Engineer: The target is the probable dual-specificity RNA methyltransferase RlmN from Desulfurellales, possibly just one domain of it.

Target sequence: MIDIMSLEYDELKSILIGLGYEKYRAEQIFSFLYKQRIEGFDDITVLKKEVRRQLKEQFFIYKIEEKTSYAADDGTKKYLFKLNDGMLIESVLIPMEANRFTICVSTQAGCRMGCKFCATGRMGFKRNLSTSEIVSQVVYILKVNNLKTANVVYMGMGEPLDNYENTVKSIKILSDDRGLSISKRRITLSTAGITPGVNKLKKDLPNINMALSLHSIISKKRSMIMPINDTYPIDEVLNELKDFPMPRRKRITFEYVMIKGINDTKDDLKALLKVMSNFKCKLNIIPLNKHDLLGTKFEPTPMDRIEEFADYLRNKGMFVTIRKSKGSSINAACGMLATKAS

Starting minibinder: DDDDEEFREALREVLRELVDKYFEGKITKKNFFVLLLFLFFRLNPNEKQAAIFFRVLAELLKERGENYKKIMKEIFKFFDFDDSYFDEVFN

Modelled complex:
Amino acid sequence: MIDIMSLEYDELKSILIGLGYEKYRAEQIFSFLYKQRIEGFDDITVLKKEVRRQLKEQFFIYKIEEKTSYAADDGTKKYLFKLNDGMLIESVLIPMEANRFTICVSTQAGCRMGCKFCATGRMGFKRNLSTSEIVSQVVYILKVNNLKTANVVYMGMGEPLDNYENTVKSIKILSDDRGLSISKRRITLSTAGITPGVNKLKKDLPNINMALSLHSIISKKRSMIMPINDTYPIDEVLNELKDFPMPRRKRITFEYVMIKGINDTKDDLKALLKVMSNFKCKLNIIPLNKHDLLGTKFEPTPMDRIEEFADYLRNKGMFVTIRKSKGSSINAACGMLATKAS
Amino acid sequence: DDDDEEFREALREVLRELVDKYFEGKITKKNFFVLLLFLFFRLNPNEKQAAIFFRVLAELLKERGENYKKIMKEIFKFFDFDDSYFDEVFN
């Protein structure tokens, strides 16, 4: 049986035609899956029972299981999903200004990139999520919160470009006007920097937003906290990102987790300014608390140093934000835009 | 060893805050379990660190009350751990 939630529209259409269905069935079924968010083929009462039975023999609709969720005081909701093999992944629903929402999705269970200050990086890679496992995080959260749409950020667990095919297909499903219709301008892919993947993505998914998990511009320091820098040096990643076909008037976001004595020094500030001055970007500084660094030898940069760092760059004309945090949380992770939850 | 002791002491500080909130009535029993699961998941401990996590948690619960073994078994069930794992950790 084929997992119908793992099929982008053109794949679904091709398979249905090959199975003898009429051409119009592809758009019809795709619309029921994503616009009406059916839970089973029997919910499609406009189809004859024989057609519904044939669909159930040939396809199944993947349904993600919520293990638990937690709603923080600032309206952020964290979801812990249990996959069919028992692996857990996290997704986050983040309230934005003026009734907008962002959903942060995971692409791998475990993270191969080995980030020294995030829990998922310390255990290494466990497996890629399927297209349906990625898409279902969004579909589930939209449905249970009675939301029609949301921004989507690929900033949860895993490196999206290490799960390239499933990530690209998931974005095509999310942005398909026959279904969820989440504009590519509202989708952000965050990467630690897999240079060949960025290059391929220019063709496969133009006009999505890009974010880079930067965390240090000084290559030697970046290698100390992000081992992927040894394989894909930061200067090569930046060269590829420089001509990425961004949505009109959008800037690439550099994510910068601040760690005391590592990436918050004068040398870091000077080097960062030099790069940013010649790059169409914005910097998003991510403060950590001590709980975020549990099990590491790192200490968080004090808030007054973070503000000083940010103000220096702003005074030089750079676009800099500091991610606002409410309530204590040990769940802040490298590469996430989510507000910390208590 | 030294790394384990540093981990144990840092963990004790974090877990004490949650345990205190629960016994002071500031969070529900369900939310206590949920927060413990998120903490454990994010910590992503190896087998040794997982044992330390539960032993420290048990010590803190024991300090606050007499029925800590029952609460620990409920936590293990919420975490989807086998009954035999409780015996492995606590003998």

Analyst: Every structure and outcome here is a computed prediction, and none has been measured.

Engineer: The first step is Val34→Ser, in the binder's second helix. How does it fare?

Analyst: It ranks better and becomes the reference. Valine rests against the target's Thr68 and Tyr70. Serine gives up Tyr70 but stays against Thr68 and adds a hydrogen bond to it. A small hydroxyl side chain probably suits this polar spot on the target's strand better than a branched hydrocarbon does.

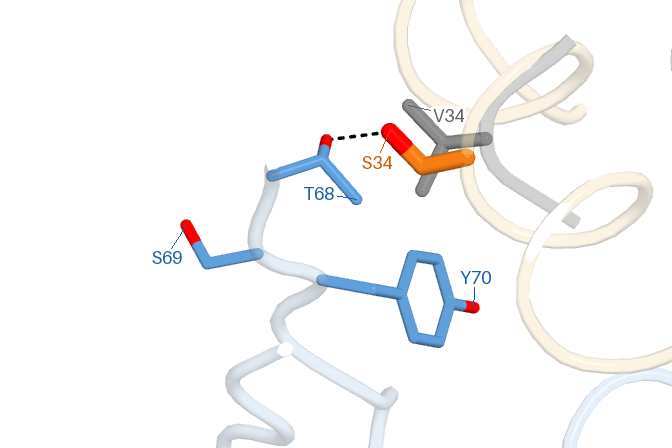
Val34→Ser beside the target's Thr68, Ser69 and Tyr70, with the old side chain in gray, the new one in orange and target residues in blue. In every panel, a dashed line is a polar contact in that particular model; the description keeps to bonds found in a majority of the models.

Engineer: What about Glu17→Tyr, in the first helix?

Analyst: That ranks worse, so Glu17 stays. The glutamate hydrogen-bonds to the target's Ser329 and to the backbone of Ile330, whereas tyrosine only leans on Ile330. The binder also moves, picking up contacts with the target's Cys111, Met113 and Gly114 and losing one with Met123. Those gains apparently don't make up for the lost hydrogen bonds.

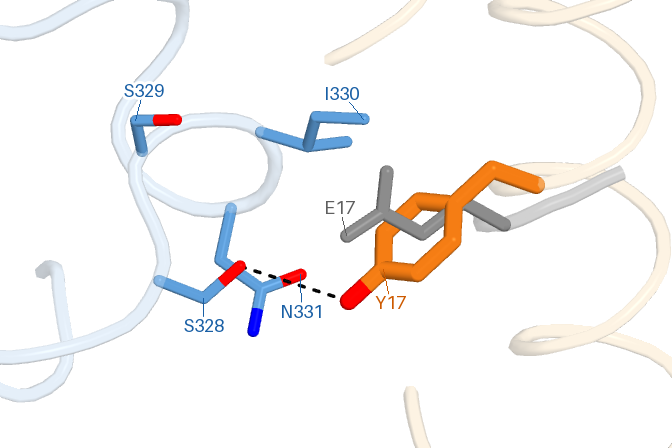
Glu17→Tyr near the target's Ser328, Ser329, Ile330 and Asn331.

Engineer: And Phe78→Leu, in the fourth helix?

Analyst: The ranking is about level, and the reference keeps Phe78. Leucine loses the ring's contact with the target's Thr68, which the binder's Leu37 now reaches. The backbone hydrogen bond from this position to the target's Lys67 survives. That bond needs no particular side chain, which may be why the swap matters so little.

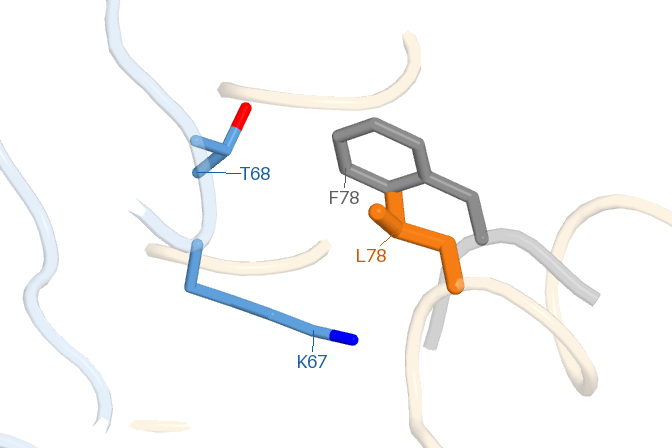
Phe78→Leu with the target's Lys67 and Thr68.

Engineer: Back in the second helix, what does Phe38→Tyr do?

Analyst: The design ranks far worse, and the substitution is dropped. Phenylalanine lies across the target's strands, against Thr68, Ser69, Lys78, Tyr79, Leu80 and Glu90. Tyrosine hydrogen-bonds to the backbone of Lys78 and Tyr79, but the binder is displaced and the ring leaves Thr68 and Ser69. I infer that the site has little room for an added hydroxyl, even one that finds partners.

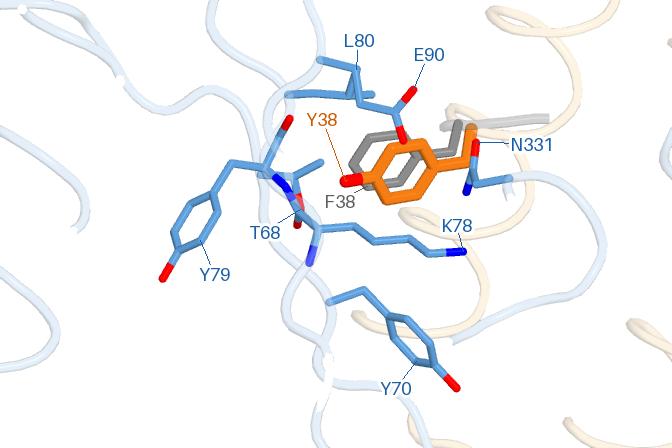
Phe38→Tyr among the target's Thr68, Tyr70, Lys78, Tyr79, Leu80, Glu90 and Asn331.

Engineer: How does Asn31→Asp, earlier in that helix, compare?

Analyst: Better, and it joins Ser34 in the reference. Both side chains sit against the target's Tyr70, so the local contact doesn't explain the gain. The binder settles differently, with its Phe7 meeting the target's Gly295, its Phe38 meeting Tyr70 and its Phe40 meeting Met113, while contacts with Met123 disappear. The benefit may come from that new seating.

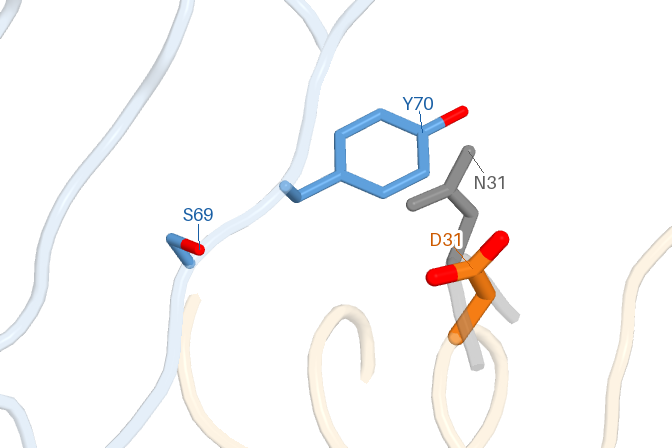
Asn31→Asp next to the target's Ser69 and Tyr70.

Engineer: Suppose the step is Phe38→Tyr + Pro45→Gly.

Analyst: The pair ranks worse, and neither is kept. Tyrosine again bonds to the target's backbone, here at Lys78, Tyr79 and Leu80, and loses the phenylalanine's contacts with Ser69 and Tyr70 as the binder repositions. In the loop after the second helix, proline only grazes the target's Arg112 and Met113, and glycine only grazes Ala119. Tyrosine is the likelier cause, given its result alone, but the glycine's effect isn't isolated.

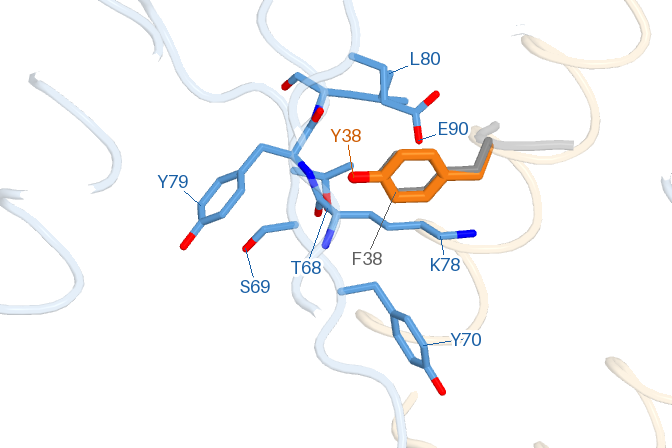
Phe38→Tyr with the target's Thr68, Ser69, Tyr70, Lys78, Tyr79, Leu80 and Glu90.

Engineer: What happens with Ala10→Gln + Phe41→Val?

Analyst: This step ranks better, and both substitutions enter the reference. In the first helix, alanine hardly reaches the target's Leu294, while the longer glutamine hydrogen-bonds to the backbone of Gly295 and Thr296. In the second helix, valine keeps phenylalanine's hydrophobic partners Leu80, Leu88 and Met157, gives up Ile89 and Glu90, and adds Cys111.

The binder adjusts too, so that its Phe7 meets the target's Leu294, its Phe40 meets Cys111 and its Asn44 bonds to the backbone of Gly110. Its Phe38 leaves Tyr70 and its Asn44 leaves Arg112. The new hydrogen bonds or the smaller side chain could be responsible, and this step can't separate them.

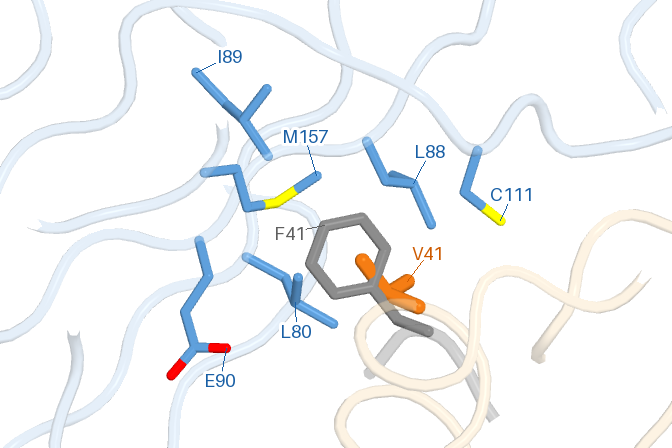
Phe41→Val among the target's Leu80, Leu88, Ile89, Glu90, Cys111 and Met157.

Engineer: And if position 34 changes again, with Ser34→Pro?

Analyst: It ranks far worse, so serine remains. Proline still touches the target's Thr68 but cannot hydrogen-bond to it. Valine lacked that bond as well, and proline has the further drawback of missing the backbone NH that a helix relies on. Strain in the second helix may therefore add to the loss.

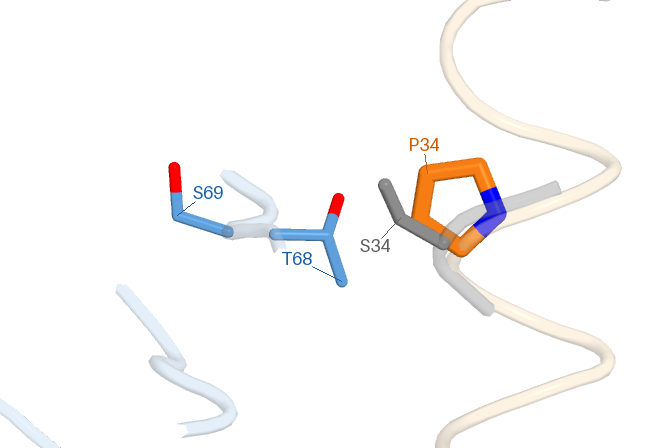
Ser34→Pro beside the target's Thr68 and Ser69.

Engineer: Where does Phe38→Ser + Ser84→Lys land?

Analyst: Far worse than the reference, which carries on unchanged. Serine at 38 hydrogen-bonds to the target's Glu90 but gives up all the ring's packing across the strands. In the fifth helix, Ser84 only brushes the target's Lys116, and lysine finds no lasting partner. Contacts with the target's Cys111 and Met113 are lost elsewhere. I suspect the emptied space at 38, though the lysine could contribute.

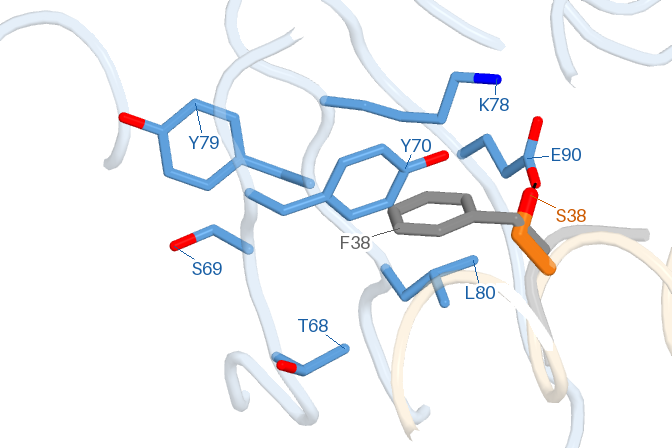
Phe38→Ser with the target's Thr68, Ser69, Tyr70, Lys78, Tyr79, Leu80 and Glu90.

Engineer: How about Glu6→Tyr + Phe38→Ile?

Analyst: The two together rank about the same as the reference and aren't adopted. In the first helix, tyrosine replaces a salt bridge to the target's Lys297 with packing against that lysine. Isoleucine covers less than phenylalanine but keeps the target's Lys78 and Leu80. The binder's Gln10 and Glu13 gain contacts with the target's Leu294 and Lys290, respectively, while its Asn44 loses the bond to Gly110. Position 38 may tolerate another sizeable nonpolar residue, although Tyr6 could be masking a cost.

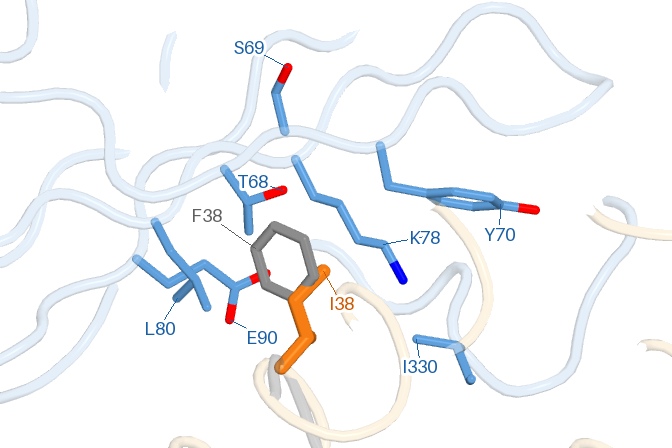
Phe38→Ile among the target's Thr68, Ser69, Tyr70, Lys78, Leu80, Glu90 and Ile330.

Engineer: Near the binder's N-terminus, what is the effect of Asp3→Gly?

Analyst: The ranking is essentially unchanged, and Asp3 is retained. Aspartate forms a salt bridge with the target's Lys297, and glycine makes no persistent contact. The bridge seems dispensable, perhaps because the binder's Glu6 pairs with the same lysine.

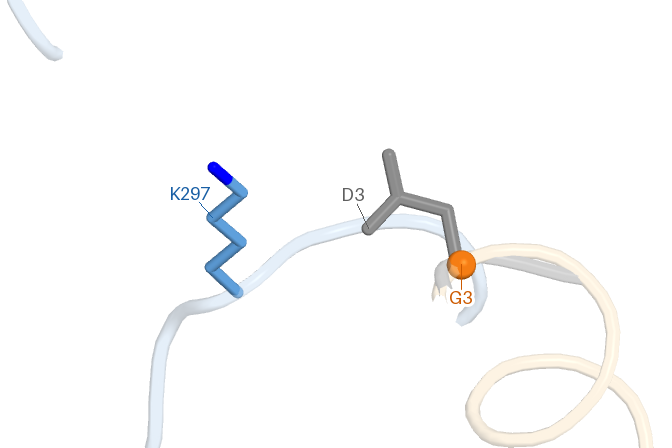
Asp3→Gly near the target's Lys297.

Engineer: What comes of Leu37→Asp + Arg42→Phe, both in the second helix?

Analyst: They rank far worse and are discarded. Leucine nestles against the target's Lys67, Leu80, Leu88 and Met113. Aspartate gains a salt bridge to Lys67 and still touches Leu80, but loses the other hydrophobic partners. Arginine, despite lying near the target's positively charged Lys78, forms a salt bridge with Glu90, bonds to the backbone of Ala332 and touches Leu337. Phenylalanine trades all that for contact with Ala119 and Gly335.

The binder is reseated, and its Phe40, Val41 and Asn44 lose contacts as well. One substitution puts a charge on a largely hydrophobic patch and the other removes a polar anchor, so either could account for the drop.

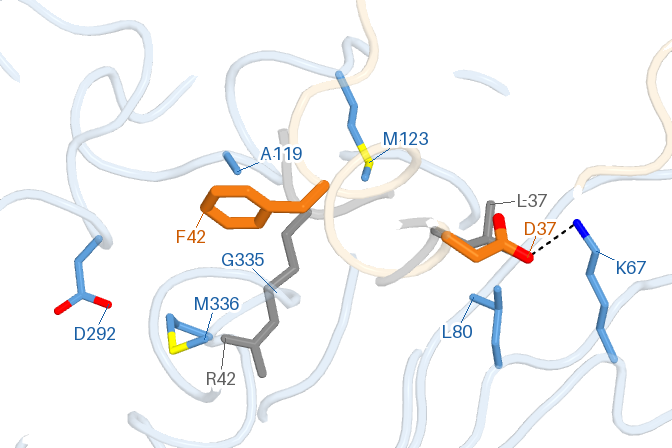
Leu37→Asp + Arg42→Phe with the target's Lys67, Leu80, Ala119, Met123, Asp292, Gly335 and Met336.

Engineer: And Phe7→Val, in the first helix?

Analyst: Valine ranks worse, so the phenylalanine stays. Its ring lies against the target's Leu294 and Gly295, whereas valine scarcely reaches Gly295. Further away, the binder's Asn44 switches its hydrogen bond from the target's Gly110 to Met123, and its Phe40 and Phe79 lose Cys111 and Met113, respectively. The larger side chain probably helps steady the binder against the Leu294 loop.

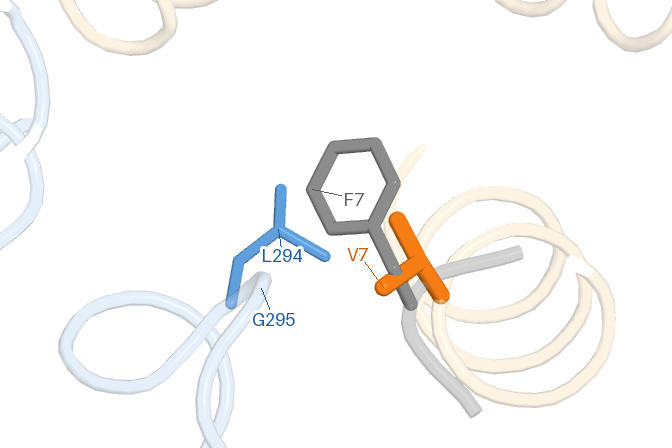
Phe7→Val beside the target's Leu294 and Gly295.

Engineer: What about Leu11→Arg + Phe38→Lys?

Analyst: That ranks far worse and isn't carried forward. In the reference, the first helix's Leu11 touches the target's Leu294, and Phe38 covers the strand site. The variant has no reliably predicted placement, so I can't describe new contacts. Both substitutions put positive charges where nonpolar side chains sat, and a lysine at 38 would be near the target's Lys78. Either might be disruptive.

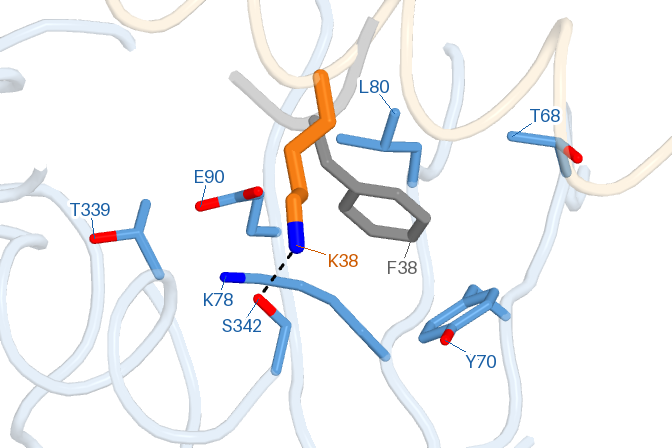
Phe38→Lys with the target's Thr68, Tyr70, Lys78, Leu80, Glu90, Thr339 and Ser342.

Engineer: Which design is best overall?

Analyst: The one carrying Ala10→Gln + Asn31→Asp + Val34→Ser + Phe41→Val. It ranks far better than the start, and its interface is predicted with confidence.

Final sequence: DDDDEEFREQLREVLRELVDKYFEGKITKKDFFSLLLFLFVRLNPNEKQAAIFFRVLAELLKERGENYKKIMKEIFKFFDFDDSYFDEVFN

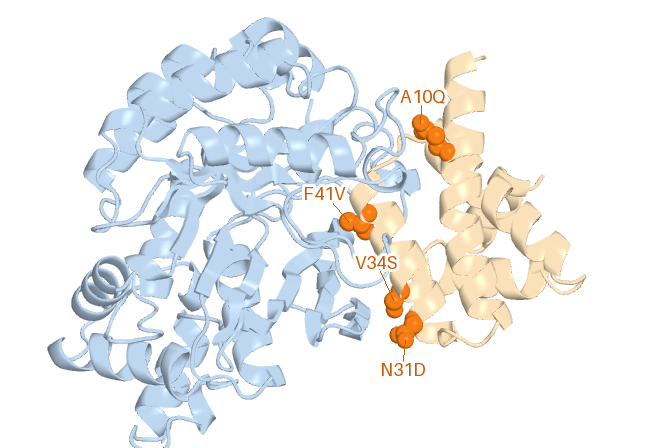
The whole final complex, with the target in pale blue, the binder in pale orange and the side chains that differ from the start as orange spheres.

Engineer: So what does this target want from a binder?

Analyst: The predictions favor a second helix that lays nonpolar side chains across the target's strands. That means phenylalanine at binder position 38, with isoleucine a possible alternative, and Leu37 and Val41 against the target's Leu80 and Leu88. Around them, they favor serine at 34 to bond with the target's Thr68, and aspartate at 31 beside Tyr70. Arg42 pairs with the target's Glu90, though its contribution is never isolated.

On the first helix, the favored design has a large ring at 7 and leucine at 11 against the target's Leu294, plus glutamine at 10 to reach that loop's backbone. Glutamate is preferred to tyrosine at 17. The binder's Asp3 and the ring of its Phe78 appear to matter less.

The predictions argue against proline at 34, a small side chain at 7 and tyrosine at 38. Judging from paired substitutions, they also discourage serine or lysine at 38, charges at 11 or 37, and losing Arg42. Hydrogen bonds appear to help around the hydrophobic center, but not when they come at the expense of its packing.